Target: MarR family transcriptional regulator from Saprospiraceae bacterium, possibly one domain of it: MPGSSSQVSIEKKHEISGFTLEKTVKLMKLTFSRILLMHQDVDVTVDQWVVMHILCKHQQLSQQELGELTFKDAPTITRIIDLLVQKGLVIRSTDEKDRRRFMIKLTTEGIEKYRFIEPIVQEFRAEAYAGISVDELLMLQNTLNKIFVNLSKQN

Starting design, an 83-residue minibinder: MLKAELEYKGKKYEVEFTGNEVQAKYQFEQYISIIPDFPDEIDIDSLIDKALEADDNGVVTGELYDKNGNPVLIRIRKVSESR

Everything below, structures and outcomes alike, was computed; nothing was measured in an assay.

The first mutation was lysine 11 to alanine, in the binder's second strand. Lys11 had formed a salt bridge with the target's Asp135. The design scored about level with the baseline, which stayed as it was. Ala11 had no steady contact with the target, but the binder's Tyr31 now packed on Gln141 and hydrogen-bonded to Asn142 and Asn145. Those gains may have offset the lost charge pair.

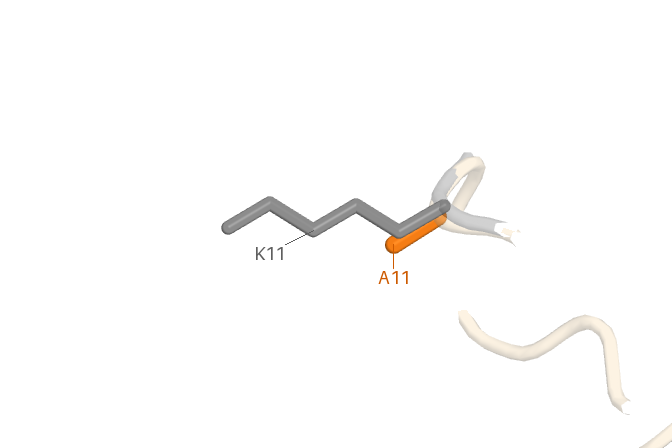
Close-up of lysine 11 to alanine, with the old binder laid onto the new pose, the old side chain gray and the new one orange; target residues are blue in these views, but none is close enough to be drawn here. These views use one predicted model apiece and draw its polar contacts as dashes; the description keeps to bonds found in a majority of the models.

Next came isoleucine 34 to valine, in the binder's first helix. Ile34 had packed on the target's Leu137, Leu138 and Gln141. Predicted affinity was lower, and the mutation was dropped. Val34 was not placed with confidence, so its contacts could not be read. Valine is one carbon smaller, and the likely cost was lost hydrophobic contact.

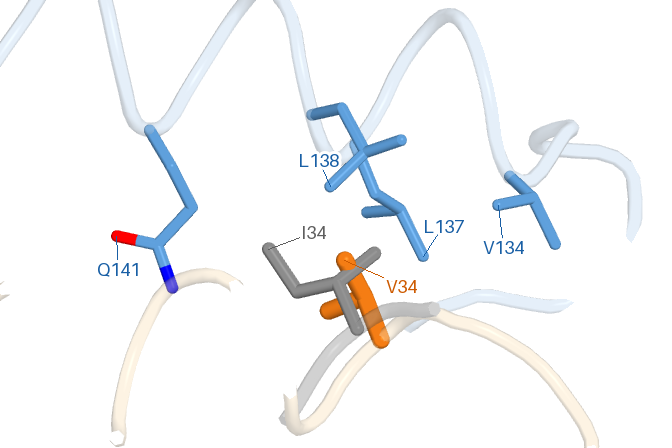
Close-up of isoleucine 34 to valine, with the target's Val134, Leu137, Leu138 and Gln141.

Tyrosine 13 to histidine changed a strand 2 residue whose ring had packed on the target's Leu138. The design was predicted to bind about as well as the baseline, which did not change. His13 still packed on Leu138. Both side chains are flat aromatic rings, which may be why one could stand in for the other.

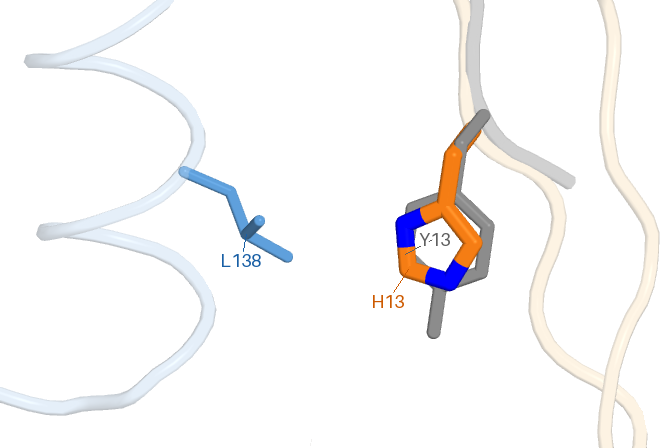
Close-up of tyrosine 13 to histidine, with the target's Leu138.

The next design returned to helix 1 with isoleucine 34 to alanine, again replacing the side chain that packed on the target's Leu137, Leu138 and Gln141. It scored far below the baseline and was not kept. Ala34 had no reliable placement either. Alanine leaves only a methyl group where isoleucine had a full hydrophobic side chain, and the drop was larger than with valine, consistent with a need for bulk here.

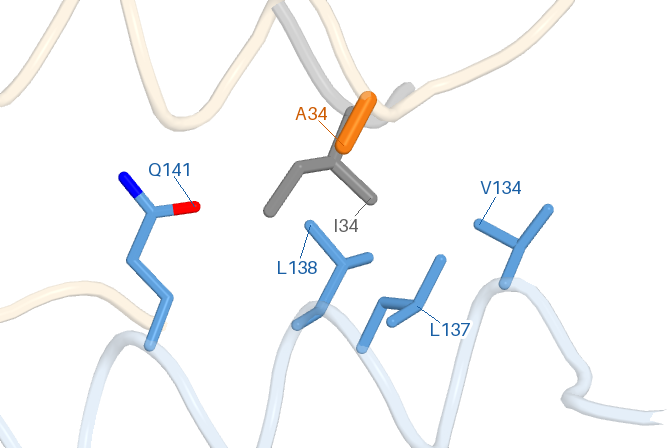
Close-up of isoleucine 34 to alanine, with the target's Val134, Leu137, Leu138 and Gln141.

Three helix 1 mutations were then made together: glutamine 30 to alanine, tyrosine 31 to phenylalanine and isoleucine 34 to valine. Gln30 had only grazed the target's Gln141, Tyr31 had packed on Leu138 and Asn142, and Ile34 had held its usual place on Leu137, Leu138 and Gln141. Predicted affinity was lower, so the baseline stood. None of the three new residues was placed confidently. Valine 34 had also scored lower alone, so it probably contributed; the shares of the other two remain unknown.

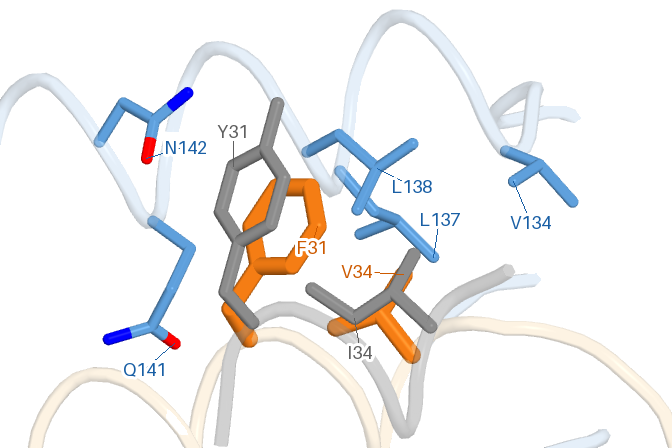
Close-up of isoleucine 34 to valine and tyrosine 31 to phenylalanine, with the target's Val134, Leu137, Leu138, Gln141 and Asn142.

Further up the same helix, lysine 25 to glutamate was paired with tyrosine 26 to tryptophan. Lys25 had made slight contact with the target's His58, while Tyr26 had packed on Ile54 and Leu69. The score matched the baseline closely, and neither mutation was carried forward. Glu25 still only grazed His58. Trp26 spread over His53, Ile54, Lys57, His58 and Leu69, and the backbone of the binder's Glu14 gained a hydrogen bond to Asn142. Why so much added contact brought no predicted gain is not clear from the structure.

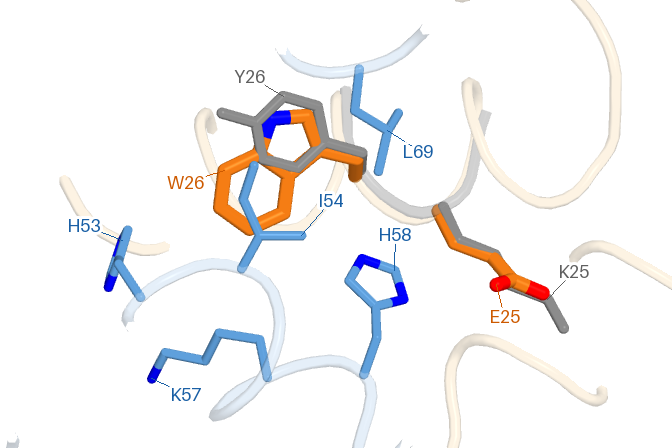
Close-up of tyrosine 26 to tryptophan and lysine 25 to glutamate, with the target's His53, Ile54, Lys57, His58 and Leu69.

Valine 22 to leucine was tested alone, near the start of helix 1. Val22 had packed on the target's Leu61, Glu65 and Leu69. This design scored above the baseline and replaced it. Leu22 packed on Glu65, Glu68 and Leu69, giving up Leu61, and the binder's Asn20 gained a hydrogen bond to Glu68. The larger hydrophobic side chain probably suited this patch better.

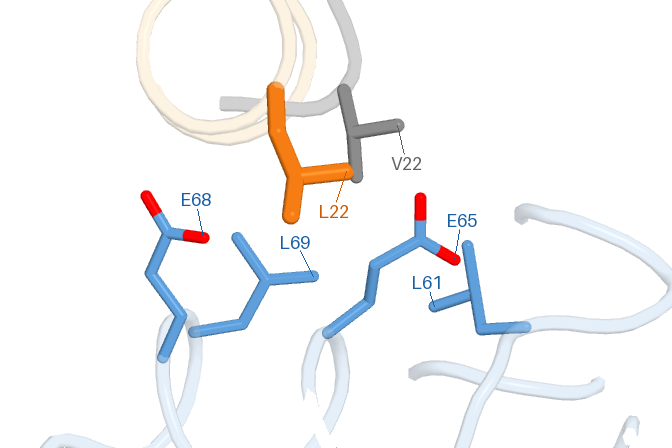
Close-up of valine 22 to leucine, with the target's Leu61, Glu65, Glu68 and Leu69.

From that new baseline, glutamate 16 to serine, isoleucine 34 to tyrosine and proline 36 to leucine were combined. Glu16, in strand 2, had lightly touched the target's Lys146; Ile34 had packed on Leu137, Leu138 and Gln141; Pro36, in the loop after helix 1, had packed on Val134. Predicted affinity was far lower, and all three were discarded. No new side chain had a trustworthy position. Tyrosine is much bulkier than isoleucine and may not have fitted, but the blame cannot be divided.

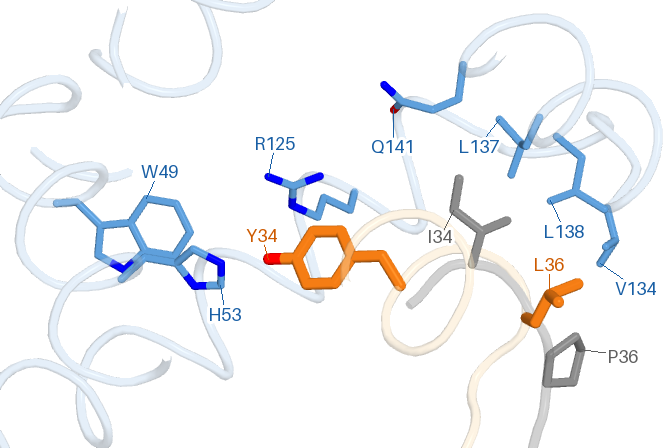
Close-up of isoleucine 34 to tyrosine and proline 36 to leucine, with the target's Trp49, His53, Arg125, Val134, Leu137, Leu138 and Gln141.

Another triple followed: glutamate 16 to methionine, tyrosine 26 to tryptophan and isoleucine 34 to threonine. In the baseline, Glu16 had grazed the target's Lys146, Tyr26 had packed on Ile54 and Leu69, and Ile34 had covered Leu137, Leu138 and Gln141. The design scored below the baseline, which was retained. Met16 packed on Asn142 and Lys146, with a backbone hydrogen bond to Asn142, and Trp26 again covered His53, Ile54, Lys57, His58 and Leu69. Thr34 kept Leu137 and Leu138 but lost Gln141; elsewhere, Lys11 lost its salt bridge with Asp135. Threonine is more polar than isoleucine, a plausible handicap against leucines, though no single mutation was isolated.

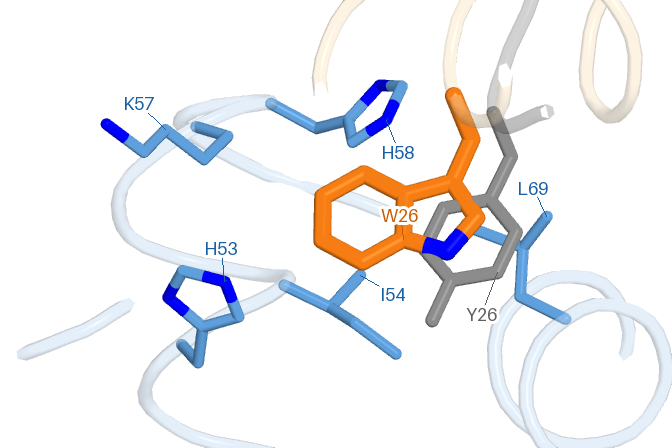
Close-up of tyrosine 26 to tryptophan, with the target's His53, Ile54, Lys57, His58 and Leu69.

Threonine 18 to proline, glutamine 23 to phenylalanine and glutamine 27 to methionine were introduced together. Thr18, in the loop before helix 1, had packed on the target's Val149. In the helix, Gln23 had brushed Glu68, Leu69 and Phe148, and Gln27 had packed on Asn145. Predicted affinity was far higher, and this became the baseline. Pro18 packed on Phe148 and Val149, Phe23 on Leu69, Phe71 and Phe148, and Met27 on Asn145 and Phe148. The likely reason is that less polar side chains met a greasy patch around Phe148, although Asn20 lost its hydrogen bond to Glu68. The three were not separated.

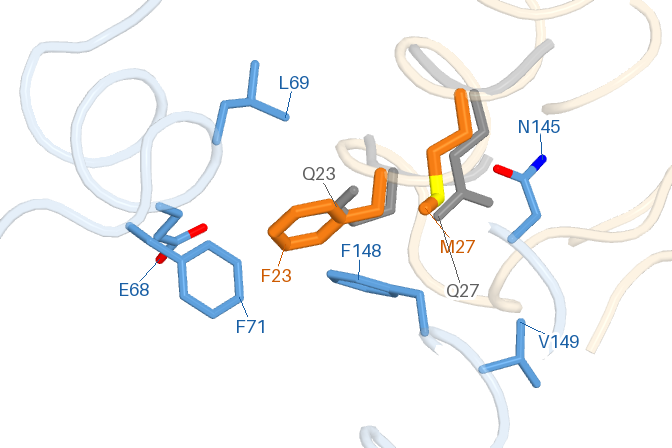
Close-up of glutamine 23 to phenylalanine and glutamine 27 to methionine, with the target's Glu68, Leu69, Phe71, Asn145, Phe148 and Val149.

The next pair was glutamate 16 to valine and tyrosine 26 to histidine. Glu16 had packed on the target's Lys146 and made backbone hydrogen bonds to Asn142 and Asn145; Tyr26 had packed on Ile54 and Leu69. The design scored above the baseline and took its place. Val16 kept both backbone hydrogen bonds and packed on Asn145 and Lys146. His26 held Ile54 and Leu69 and added a hydrogen bond to His58. That polar contact may have helped, but the pair was judged only as a whole.

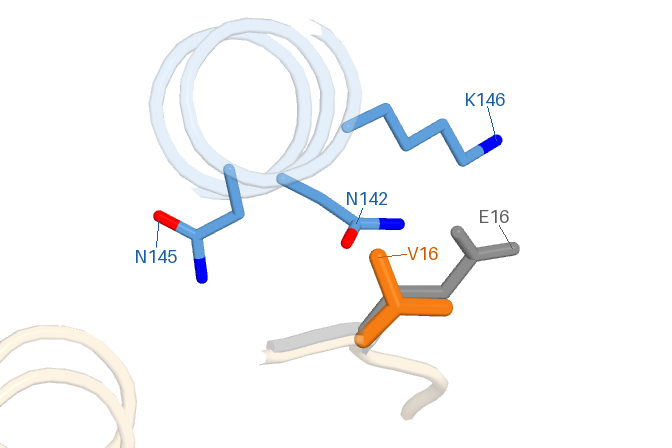
Close-up of glutamate 16 to valine, with the target's Asn142, Asn145 and Lys146.

Phenylalanine 17 to leucine, glutamate 29 to tyrosine and serine 33 to glutamate were then combined. Phe17, in strand 2, had only brushed the target's Val149. On helix 1, Glu29 had packed on Lys57 and formed a salt bridge with it, while Ser33 had no steady contact. Predicted affinity was higher, and all three mutations were carried forward. Leu17 still made only light contact, now with Asn145 and Val149. Tyr29 packed on Lys57 and His58, and Glu33 formed salt bridges with Lys57 and Arg125. The new negative charge facing two basic residues is a likely contributor, though it was not tested alone.

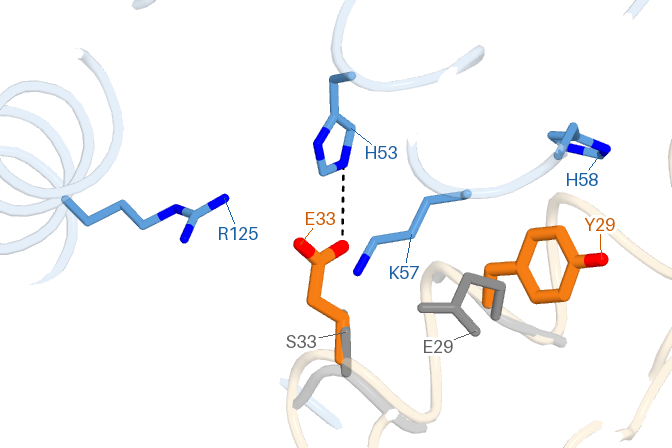
Close-up of glutamate 29 to tyrosine and serine 33 to glutamate, with the target's His53, Lys57, His58 and Arg125.

Valine 15 to threonine, glycine 19 to leucine and isoleucine 42 to valine came next. Val15, in strand 2, had packed on the target's Asn142; Gly19 and Ile42, both in loops, had no steady contact. The score was about level with the baseline, which remained in place. Thr15 hydrogen-bonded to Asn142 and Asn145, but the backbones of Glu14 and Val16 lost their hydrogen bonds to the target. Polar contacts gained and lost may roughly have cancelled. Positions 19 and 42 stayed clear of the target.

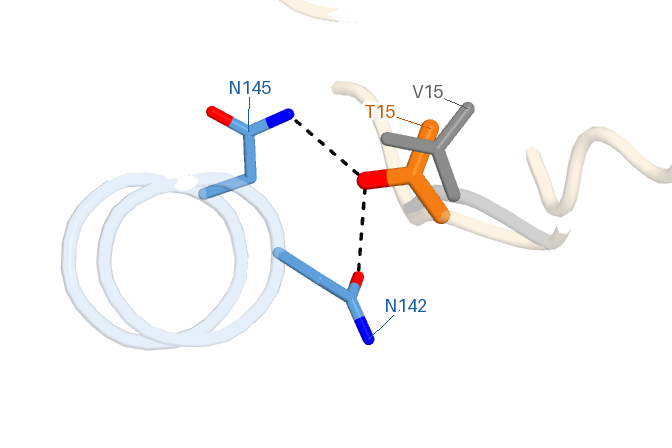
Close-up of valine 15 to threonine, with the target's Asn142 and Asn145.

Glutamine 30 to glutamate was a single mutation on helix 1, at a residue that had lightly touched the target's Gln141. Predicted affinity was essentially unchanged, and the baseline was kept. Glu30 touched Gln141 just as lightly. With so little contact before or after, the added charge probably had little to act on.

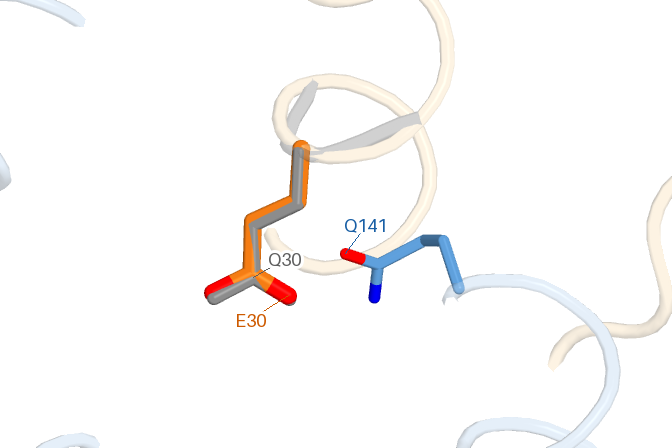
Close-up of glutamine 30 to glutamate, with the target's Gln141.

Lysine 25 to isoleucine was joined by glutamate 41 to tyrosine. Lys25 had grazed the target's His58 from helix 1, and Glu41, in a loop, had made no steady contact. The design scored much like the baseline and did not replace it. Ile25 now packed on His58, while Tyr41 remained out of contact. The extra packing at this one residue evidently carried little weight in the prediction.

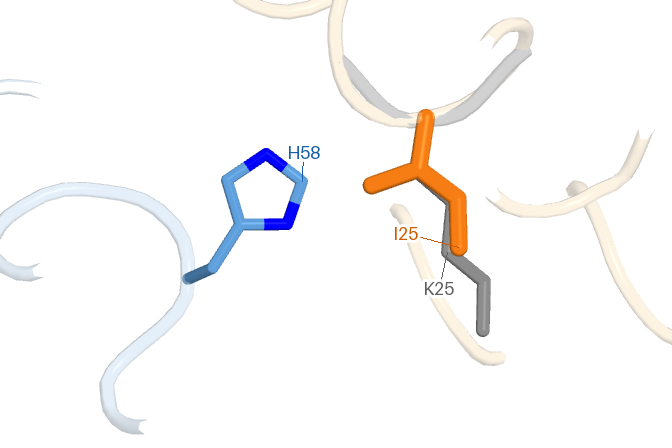
Close-up of lysine 25 to isoleucine, with the target's His58.

Valine 16 to alanine, proline 18 to glutamate and tyrosine 31 to valine were made together. Val16 had packed on the target's Lys146 and Val149, with backbone hydrogen bonds to Asn142 and Asn145; Pro18 had packed on Phe148 and Val149, and Tyr31 on Leu138 and Gln141. Predicted affinity was far lower, and the baseline was left unchanged. Ala16 lost all steady contact, Glu18 kept only Val149, and Val31 kept only Leu138. Smaller side chains at 16 and 31 and a charge beside hydrophobic residues at 18 could each have hurt; the design does not say which mattered most.

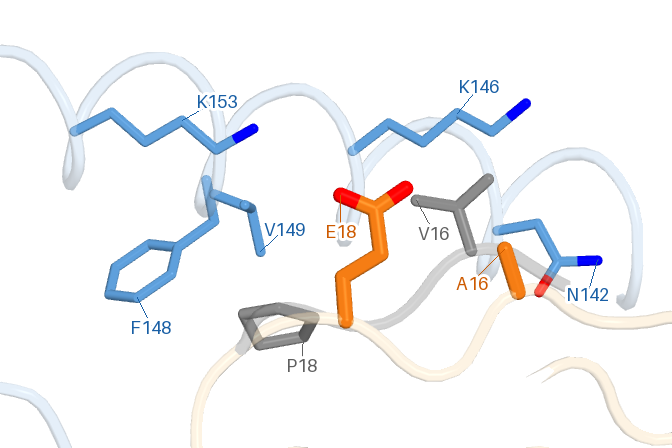
Close-up of valine 16 to alanine and proline 18 to glutamate, with the target's Asn142, Lys146, Phe148, Val149 and Lys153.

Glutamate 41 to tyrosine, isoleucine 42 to valine and leucine 47 to valine changed two loop residues and one in helix 2. None had touched the target steadily. The score again sat about level with the baseline, and the mutations were not adopted. All three new residues stayed out of contact, though the binder's Glu81 came to pack on Lys153. Little change is expected from positions this far from the interface.

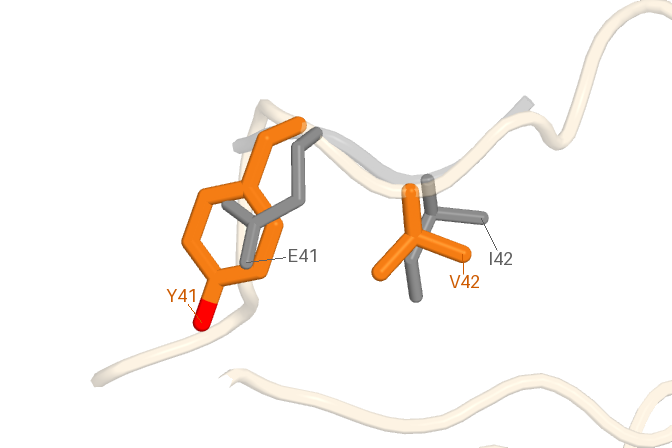
Close-up of glutamate 41 to tyrosine and isoleucine 42 to valine, where no target residue is close enough to be drawn.

The best design was therefore the one that added leucine 17, tyrosine 29 and glutamate 33 to the earlier gains. It was predicted to bind far better than the starting design, with a confident interface: MLKAELEYKGKKYEVVLPGNELFAKHMFYQYIEIIPDFPDEIDIDSLIDKALEADDNGVVTGELYDKNGNPVLIRIRKVSESR

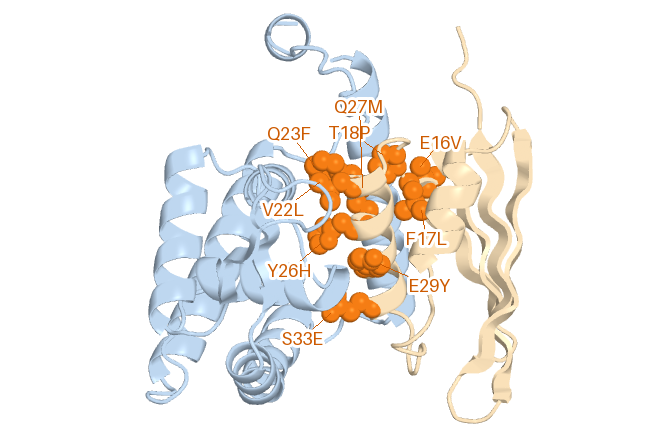
The whole complex, target pale blue and binder pale orange, with the side chains that differ from the starting design shown as orange spheres.

The predictions favor a binder that sets its first helix and second strand against this target's helices. Position 34 needs isoleucine, facing Leu137, Leu138 and Gln141: valine and alanine each scored lower alone, and designs with tyrosine or threonine there also fell. Position 22 prefers leucine to valine, the clearest single gain. Proline 18, phenylalanine 23 and methionine 27 suit the hydrophobic surface around Phe148, but their benefit was seen only as a set. Valine 16 and histidine 26 were likewise favored as a pair, and glutamate 33, facing Lys57 and Arg125, came with tyrosine 29 and leucine 17. Position 13 accepts either of two aromatic rings facing Leu138. The salt bridge from Lys11 appears dispensable, and positions 25 and 30 tolerated change with little effect. What to avoid is shrinking or overfilling position 34. More tentatively, since these came only in groups, it also seems wise not to put a charge at 18, cut 16 back to alanine, or replace tyrosine 31 or proline 36.